A minibinder against an Arcobacteraceae phage tail assembly protein

A leucine wedged between two aspartates and a glutamate was the most distinctive residue of the site on the target, a phage tail assembly protein from Arcobacteraceae. All structures and binding changes described here were computed predictions, not observations.

Target sequence: MNSKNKKTVAYLGDQKLELSTPLKIGGKDITEIVIKEPKVKDLKAVSHIKDDLEQTITLIANKSGFTIDEVEDFPTHIYMKLQELVKPFLS

Starting binder, 90 residues: LLRRLRRMSEEELLEWIMRFAQNLFRFVSRRRRRLSIRQLRQIIRFLEELIRELERRGEISEEIRAYIRFLRFMIRFLRRRIRRREEEAQ

Structure prediction before any mutation:
Amino acid sequence: MNSKNKKTVAYLGDQKLELSTPLKIGGKDITEIVIKEPKVKDLKAVSHIKDDLEQTITLIANKSGFTIDEVEDFPTHIYMKLQELVKPFLS
Amino acid sequence: LLRRLRRMSEEELLEWIMRFAQNLFRFVSRRRRRLSIRQLRQIIRFLEELIRELERRGEISEEIRAYIRFLRFMIRFLRRRIRRREEEAQ
């Protein structure tokens, strides 16, 4: 068994990013961001999007409960962490 | 403009790069704005110069290194966007 492909698909579950500094989004203080596990239908829903940044933002929005506009306003280091959480499902 | 970064304190630089990265992310990610290939190339050249200036500061914090990684990510994305546009024009 080759273990170099970690995190491609091991077990199913939501992924959580805890925030050391709360984000203010829509007047609410957010201390964590939960990405619900993408299912095949979620991946199909974004499969038509050719621009990979737009595709990734849209999947994050669809599975986190934030709007696309809200995801576009995340601090960039938070976005980079979220992008890494969903990347295995997109490639 | 980018030479000013050499005179900034670490706190001033972090504030500046945070705002710049946020504005860049918003600018690039919004689908309703269409940039020409020339504009995309200009942005890439500016980002490459910015990275060089940040790396010249010698000892830089992990926070600034994270922003450099973000800027490199954006360059790769913009290059892919250019390639896609060039393929559509054929």

The binder presented helices 2 and 4, laying phenylalanines against target L53, Y79 and M80 and arginines against the surrounding carboxylates. Each candidate was made from the template, meaning the best design so far, and compared with it. All swaps were in the binder.

Per the model, F25→W/F73→R probably impaired recognition of the target. Binder F25 had rested against target L53, I57, E72 and Y79, and binder F73 against target Y79, M80 and Q83. The candidate could not be placed reliably, but either a larger ring or a charge on this largely nonpolar surface may have been responsible.

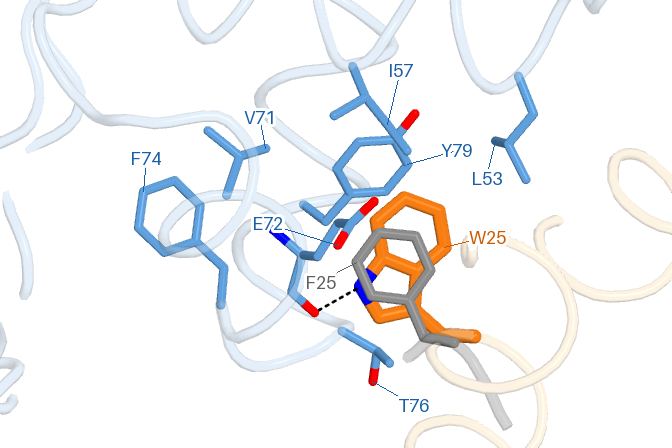
F25→W near target L53, I57 and Y79, with the old side chain gray, the new one orange and target residues blue. In every panel, a dashed line is a polar contact in that particular model; the text counts only contacts that most of the models share.

With the template as baseline, R31→M/R80→I sharply lowered predicted affinity. Binder R31, in a loop, had formed a salt bridge with target E54, and binder R80, in helix 4, another with target D52. Neither nonpolar replacement could pair with a carboxylate, a plausible cause of the loss.

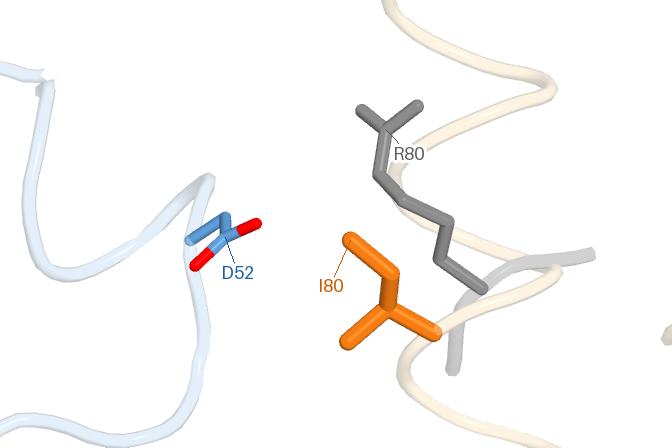
R80→I beside target D52.

Had R31→Q/M74→E been made, binding would probably have been severely compromised, according to the prediction. The first swap removed the charge facing target E54. The second put an acid where methionine had grazed target L53, and it may have been repelled by that leucine's acidic neighbours.

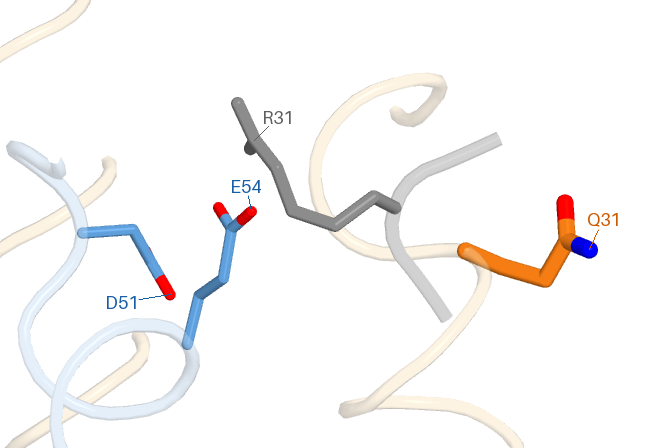
R31→Q laid onto the template's pose, near target D51 and E54.

Swapped into the template, L14→Q did not appreciably alter modelled binding and was not kept. Neither residue at this helix 2 position made a lasting contact with the target.

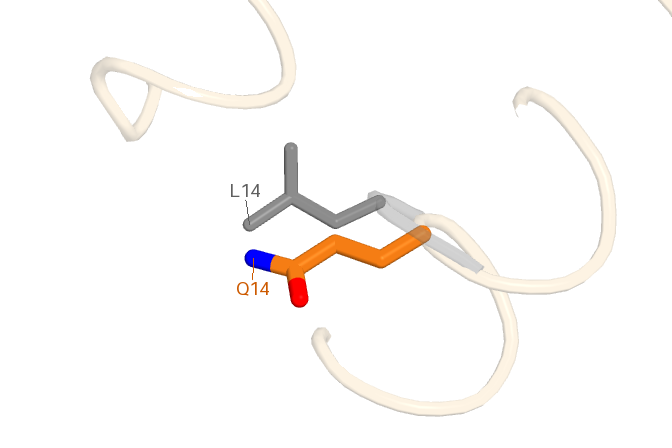
L14→Q, with no target residue near enough to be drawn.

Once F70→L/R84→W was introduced, the design became a much weaker predicted binder. Binder F70 had covered target T76 and M80, while binder R84 had leaned on target K50, hydrogen-bonded to its backbone and paired with target D51. Leucine offered less surface and tryptophan no charge, so either could have loosened helix 4.

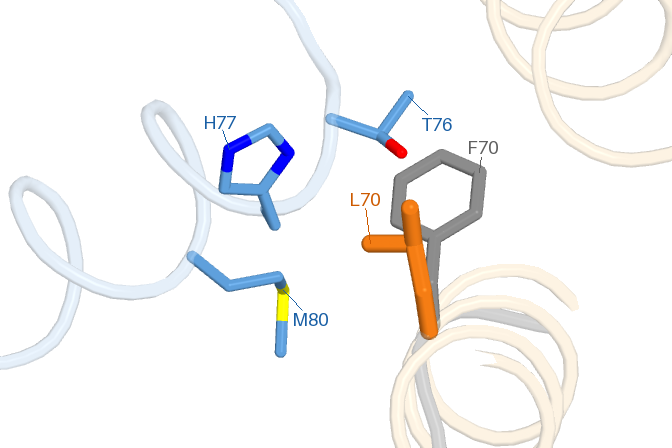
F70→L laid onto the template's pose, near target T76, H77 and M80.

As a variant of the template, A66→L was computed to be a far weaker binder. Binder A66, in helix 4, had no persistent partner on the target, so the contacts did not explain the result. Leucine may simply have needed more room than was available.

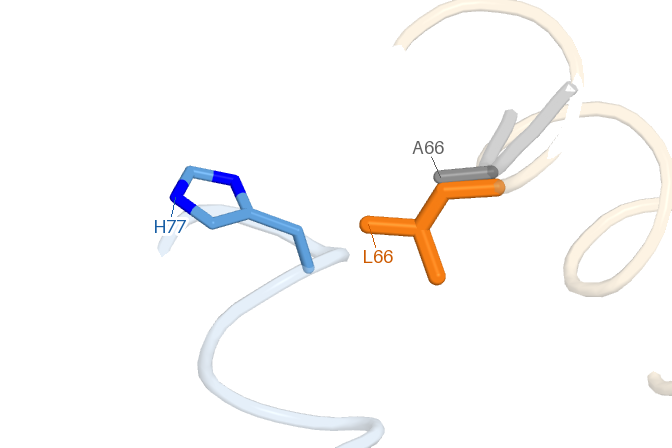
A66→L near target H77.

In the model, F25→Y/R80→E greatly impaired recognition. Tyrosine added a hydroxyl to the ring lying against target I57 and Y79, and glutamate reversed the charge facing target D52. Repulsion between the acids was a reasonable suspicion, although no dependable structure emerged to support it.

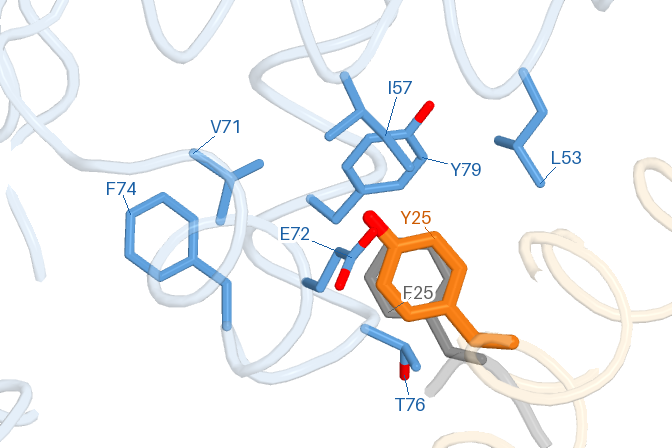
F25→Y among target I57, V71, E72 and Y79.

Relative to the template, S29→R/R30→Y lowered expected affinity steeply. In helix 2, binder S29 had sat against target E72, and binder R30 had bridged target E72 and D73. An arginine one position earlier apparently could not stand in for the original, or the added bulk did not fit.

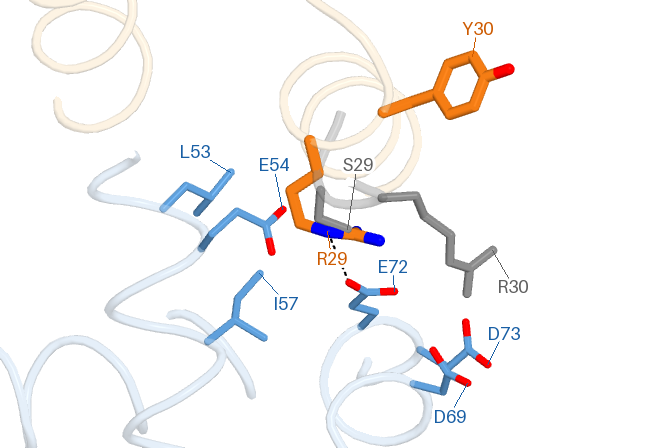
S29→R/R30→Y near target E54, E72 and D73.

With R30→K/R81→K, the model suggested, binding would probably have been compromised. The arginines had formed salt bridges, the first with target E72 and D73 and the second with target D51. Both charges survived, hinting that arginine's reach or its broader hydrogen-bonding group mattered in at least one place.

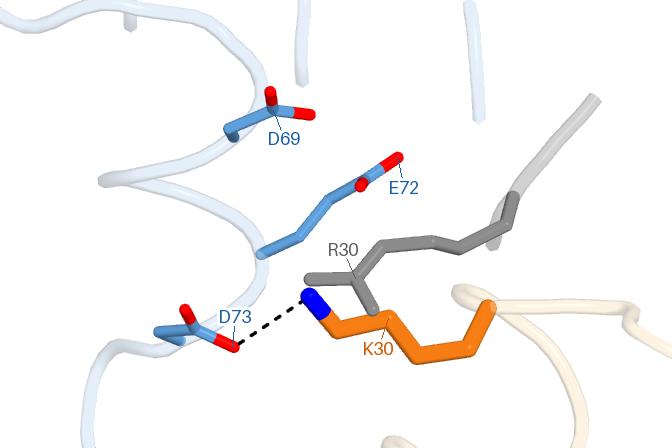
R30→K near target D69, E72 and D73.

Placed in the template, R30→G/F70→Y badly impaired predicted binding. Glycine removed the side chain that bridged target E72 and D73 and may also have destabilized the helix. Tyrosine added a polar group to the ring on target T76 and M80, and the two effects could not be separated.

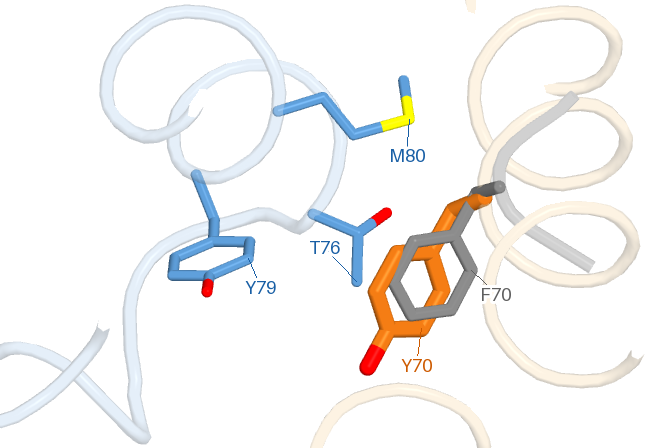
F70→Y near target T76, Y79 and M80.

After R30→Q/F77→Q, the design became a weaker binder in the model. Glutamine could not reproduce the salt bridges to target E72 and D73, and at binder position 77 it replaced a ring that had spanned target D51, D52 and L53. Where the new side chains settled was uncertain.

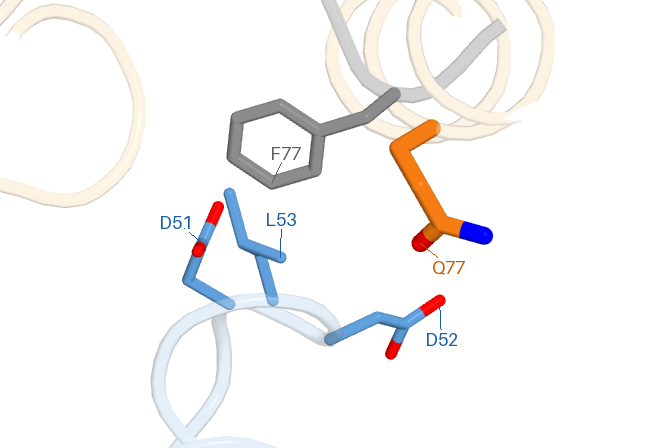
F77→Q near target D51, D52 and L53.

The Q22→R/R84→Q candidate was predicted to be a weaker binder than the template. Binder Q22 had hydrogen-bonded to the backbone of target D73 and F74, and binder R84 had engaged target K50 and D51. Net charge was unchanged, suggesting that the placement of polar groups mattered beyond their total charge.

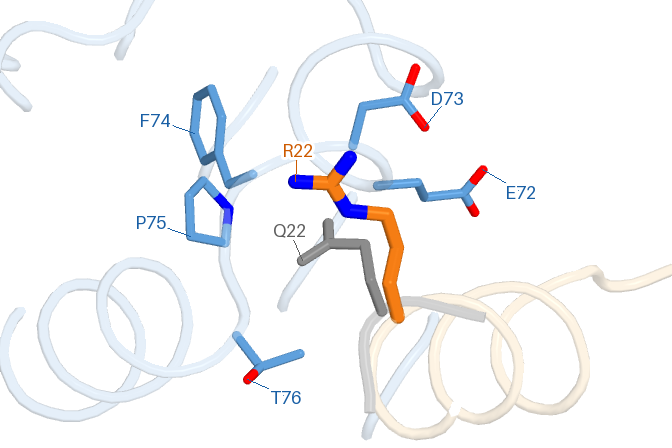
Q22→R near target D73, F74, P75 and T76.

Per the model, F77→V probably enhanced recognition by a large margin, and this candidate became the template. The phenylalanine in helix 4 had pressed on target D51 and D52 as well as L53, whereas valine touched only the leucine. Binder Q22 lost its hydrogen bond to the backbone of target D73, yet the single swap still came out well ahead. Valine plausibly kept the useful nonpolar contact while freeing two carboxylates from a bulky ring. Glutamine had also removed that ring, but it was polar and had come with the loss of binder R30.

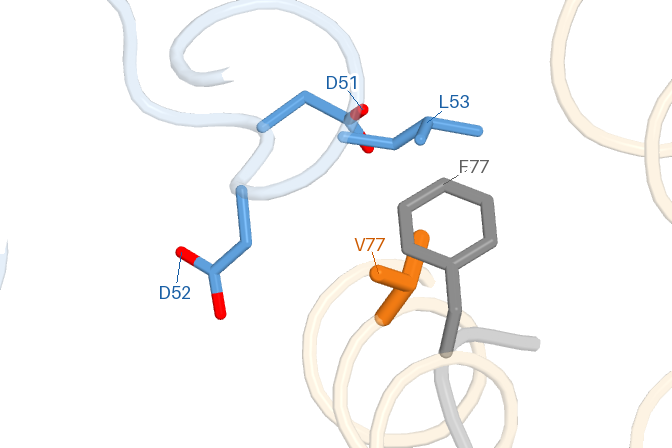
F77→V beside target D51, D52 and L53.

Against this new baseline, F25→Y/R80→K raised predicted affinity, and both swaps were carried forward. Binder Y25 retained the ring's contacts with target I57, E72, T76 and Y79 and added a hydrogen bond to the backbone of target V71. Binder K80, like the arginine before it, lay against target D52 and formed a salt bridge with it. The new hydrogen bond was an attractive explanation, though neither swap was tested alone. The same tyrosine had fared badly alongside R80→E, which pointed to the charge reversal, with the caveat that the earlier candidate also still carried F77.

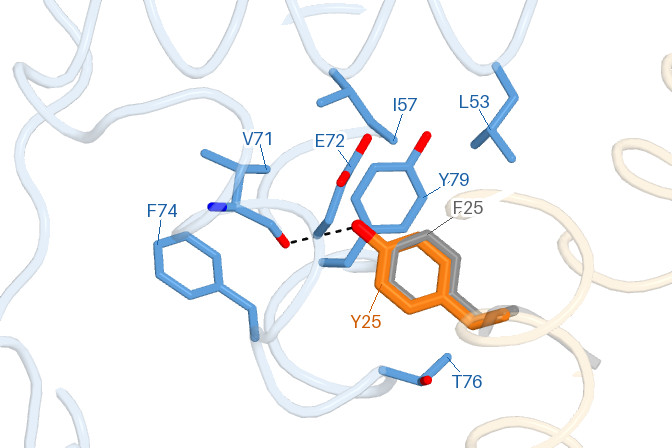
F25→Y near target V71, I57, T76 and Y79.

Had Y25→F/R26→K been made, modelled binding would have been compromised. Removing the hydroxyl forfeited the bond to target V71. Binder K26 gained a salt bridge with target D73, but binder Q22 traded its hydrogen bonds to target T76 for backbone bonding to target F74, and binder V28 left target L53. Fresh packing elsewhere evidently did not compensate, a result consistent with a useful role for the tyrosine.

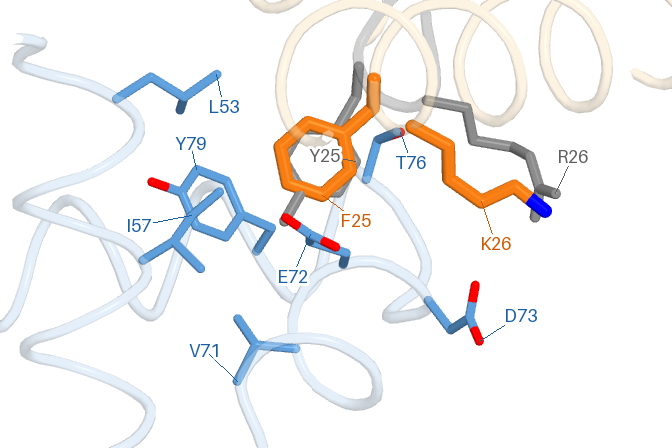
Y25→F/R26→K near target V71, E72, D73 and Y79.

Swapped into the template, R30→F/R69→K impaired computed binding. In this template binder R30 formed salt bridges with target D69, E72 and D73 and hydrogen-bonded to the D69 backbone, whereas phenylalanine merely brushed E72. Binder R31 switched from target D51 to E72. Binder K69 kept both the arginine's bridge to target E84 and its proximity to the like-charged target K87, leaving position 30 the likelier cause.

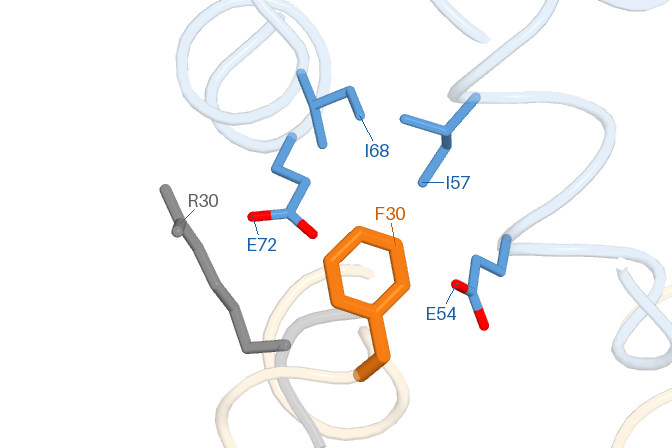
R30→F near target E54, I57 and E72, with the old binder laid onto the new pose.

Once Q22→L/K80→N was introduced, the design was expected to bind more weakly. Binder Q22 had rested on target P75 and hydrogen-bonded to both the side chain and backbone of target T76, while leucine bonded to T76 only through its own backbone. Asparagine reduced the salt bridge with target D52 to a hydrogen bond. New contacts from binder A21 and R26 apparently fell short of replacing these.

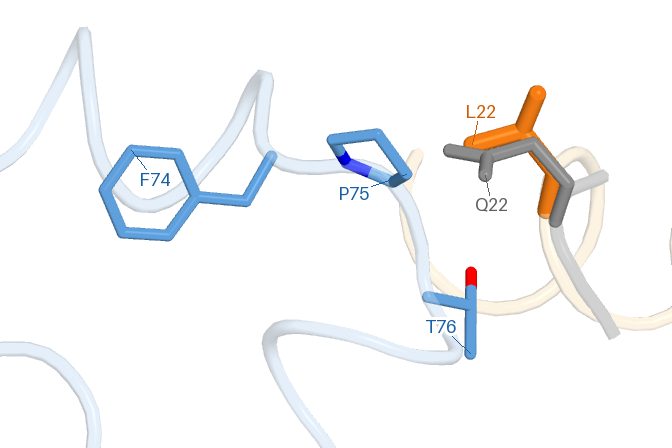
Q22→L beside target F74, P75 and T76.

As a variant of the template, R69→K/F70→T was a much weaker predicted binder, with no trustworthy bound arrangement. Binder R69 had paired with target E84, and binder F70 had covered target T76, Y79 and M80. Because lysine had preserved that pairing in another candidate, suspicion fell mainly on the small, polar threonine.

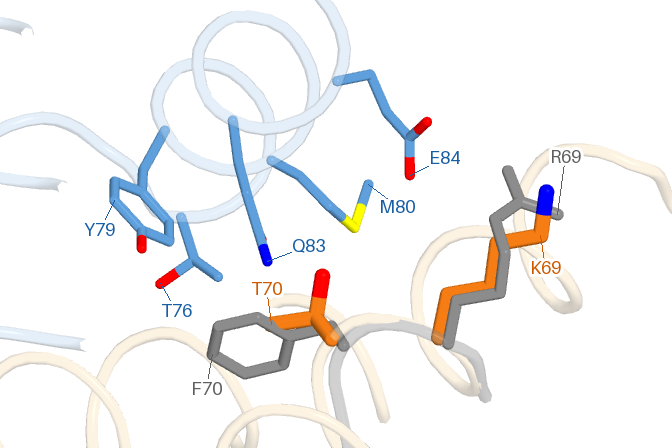
R69→K/F70→T near target T76, Y79, M80 and E84.

The best design overall carried F25→Y/F77→V/R80→K. It was predicted to bind far better than the starting binder, through a confidently modelled interface.

Final sequence: LLRRLRRMSEEELLEWIMRFAQNLYRFVSRRRRRLSIRQLRQIIRFLEELIRELERRGEISEEIRAYIRFLRFMIRVLRKRIRRREEEAQ

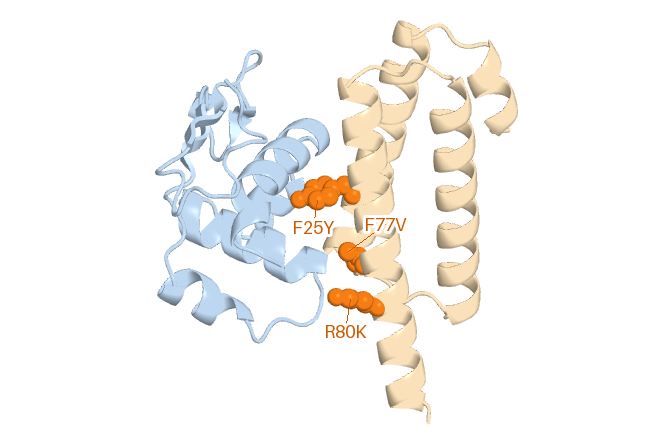
The final complex, with the target pale blue, the binder pale orange and side chains that differ from the start as orange spheres.

The predictions favored a closely fitted nonpolar centre. On the binder this meant a compact valine at 77 against target L53, a tyrosine at 25 able to lie on target I57 and Y79 while reaching the V71 backbone, and phenylalanines retained at 70 and 73. Around that centre they favored glutamine at 22 for target T76, arginine at 30 for target D69, E72 and D73, a positive side chain at 80 for target D52, and arginines at 31, 81 and 84 for target D51.

They disfavored a bulky ring at binder position 77, leucine in place of alanine at 66, replacement of binder F70, and removal or reversal of the surrounding positive charges. Only the preferences for valine at 77 and alanine at 66 came from single swaps, and the rest were inferred from paired swaps and modelled contacts.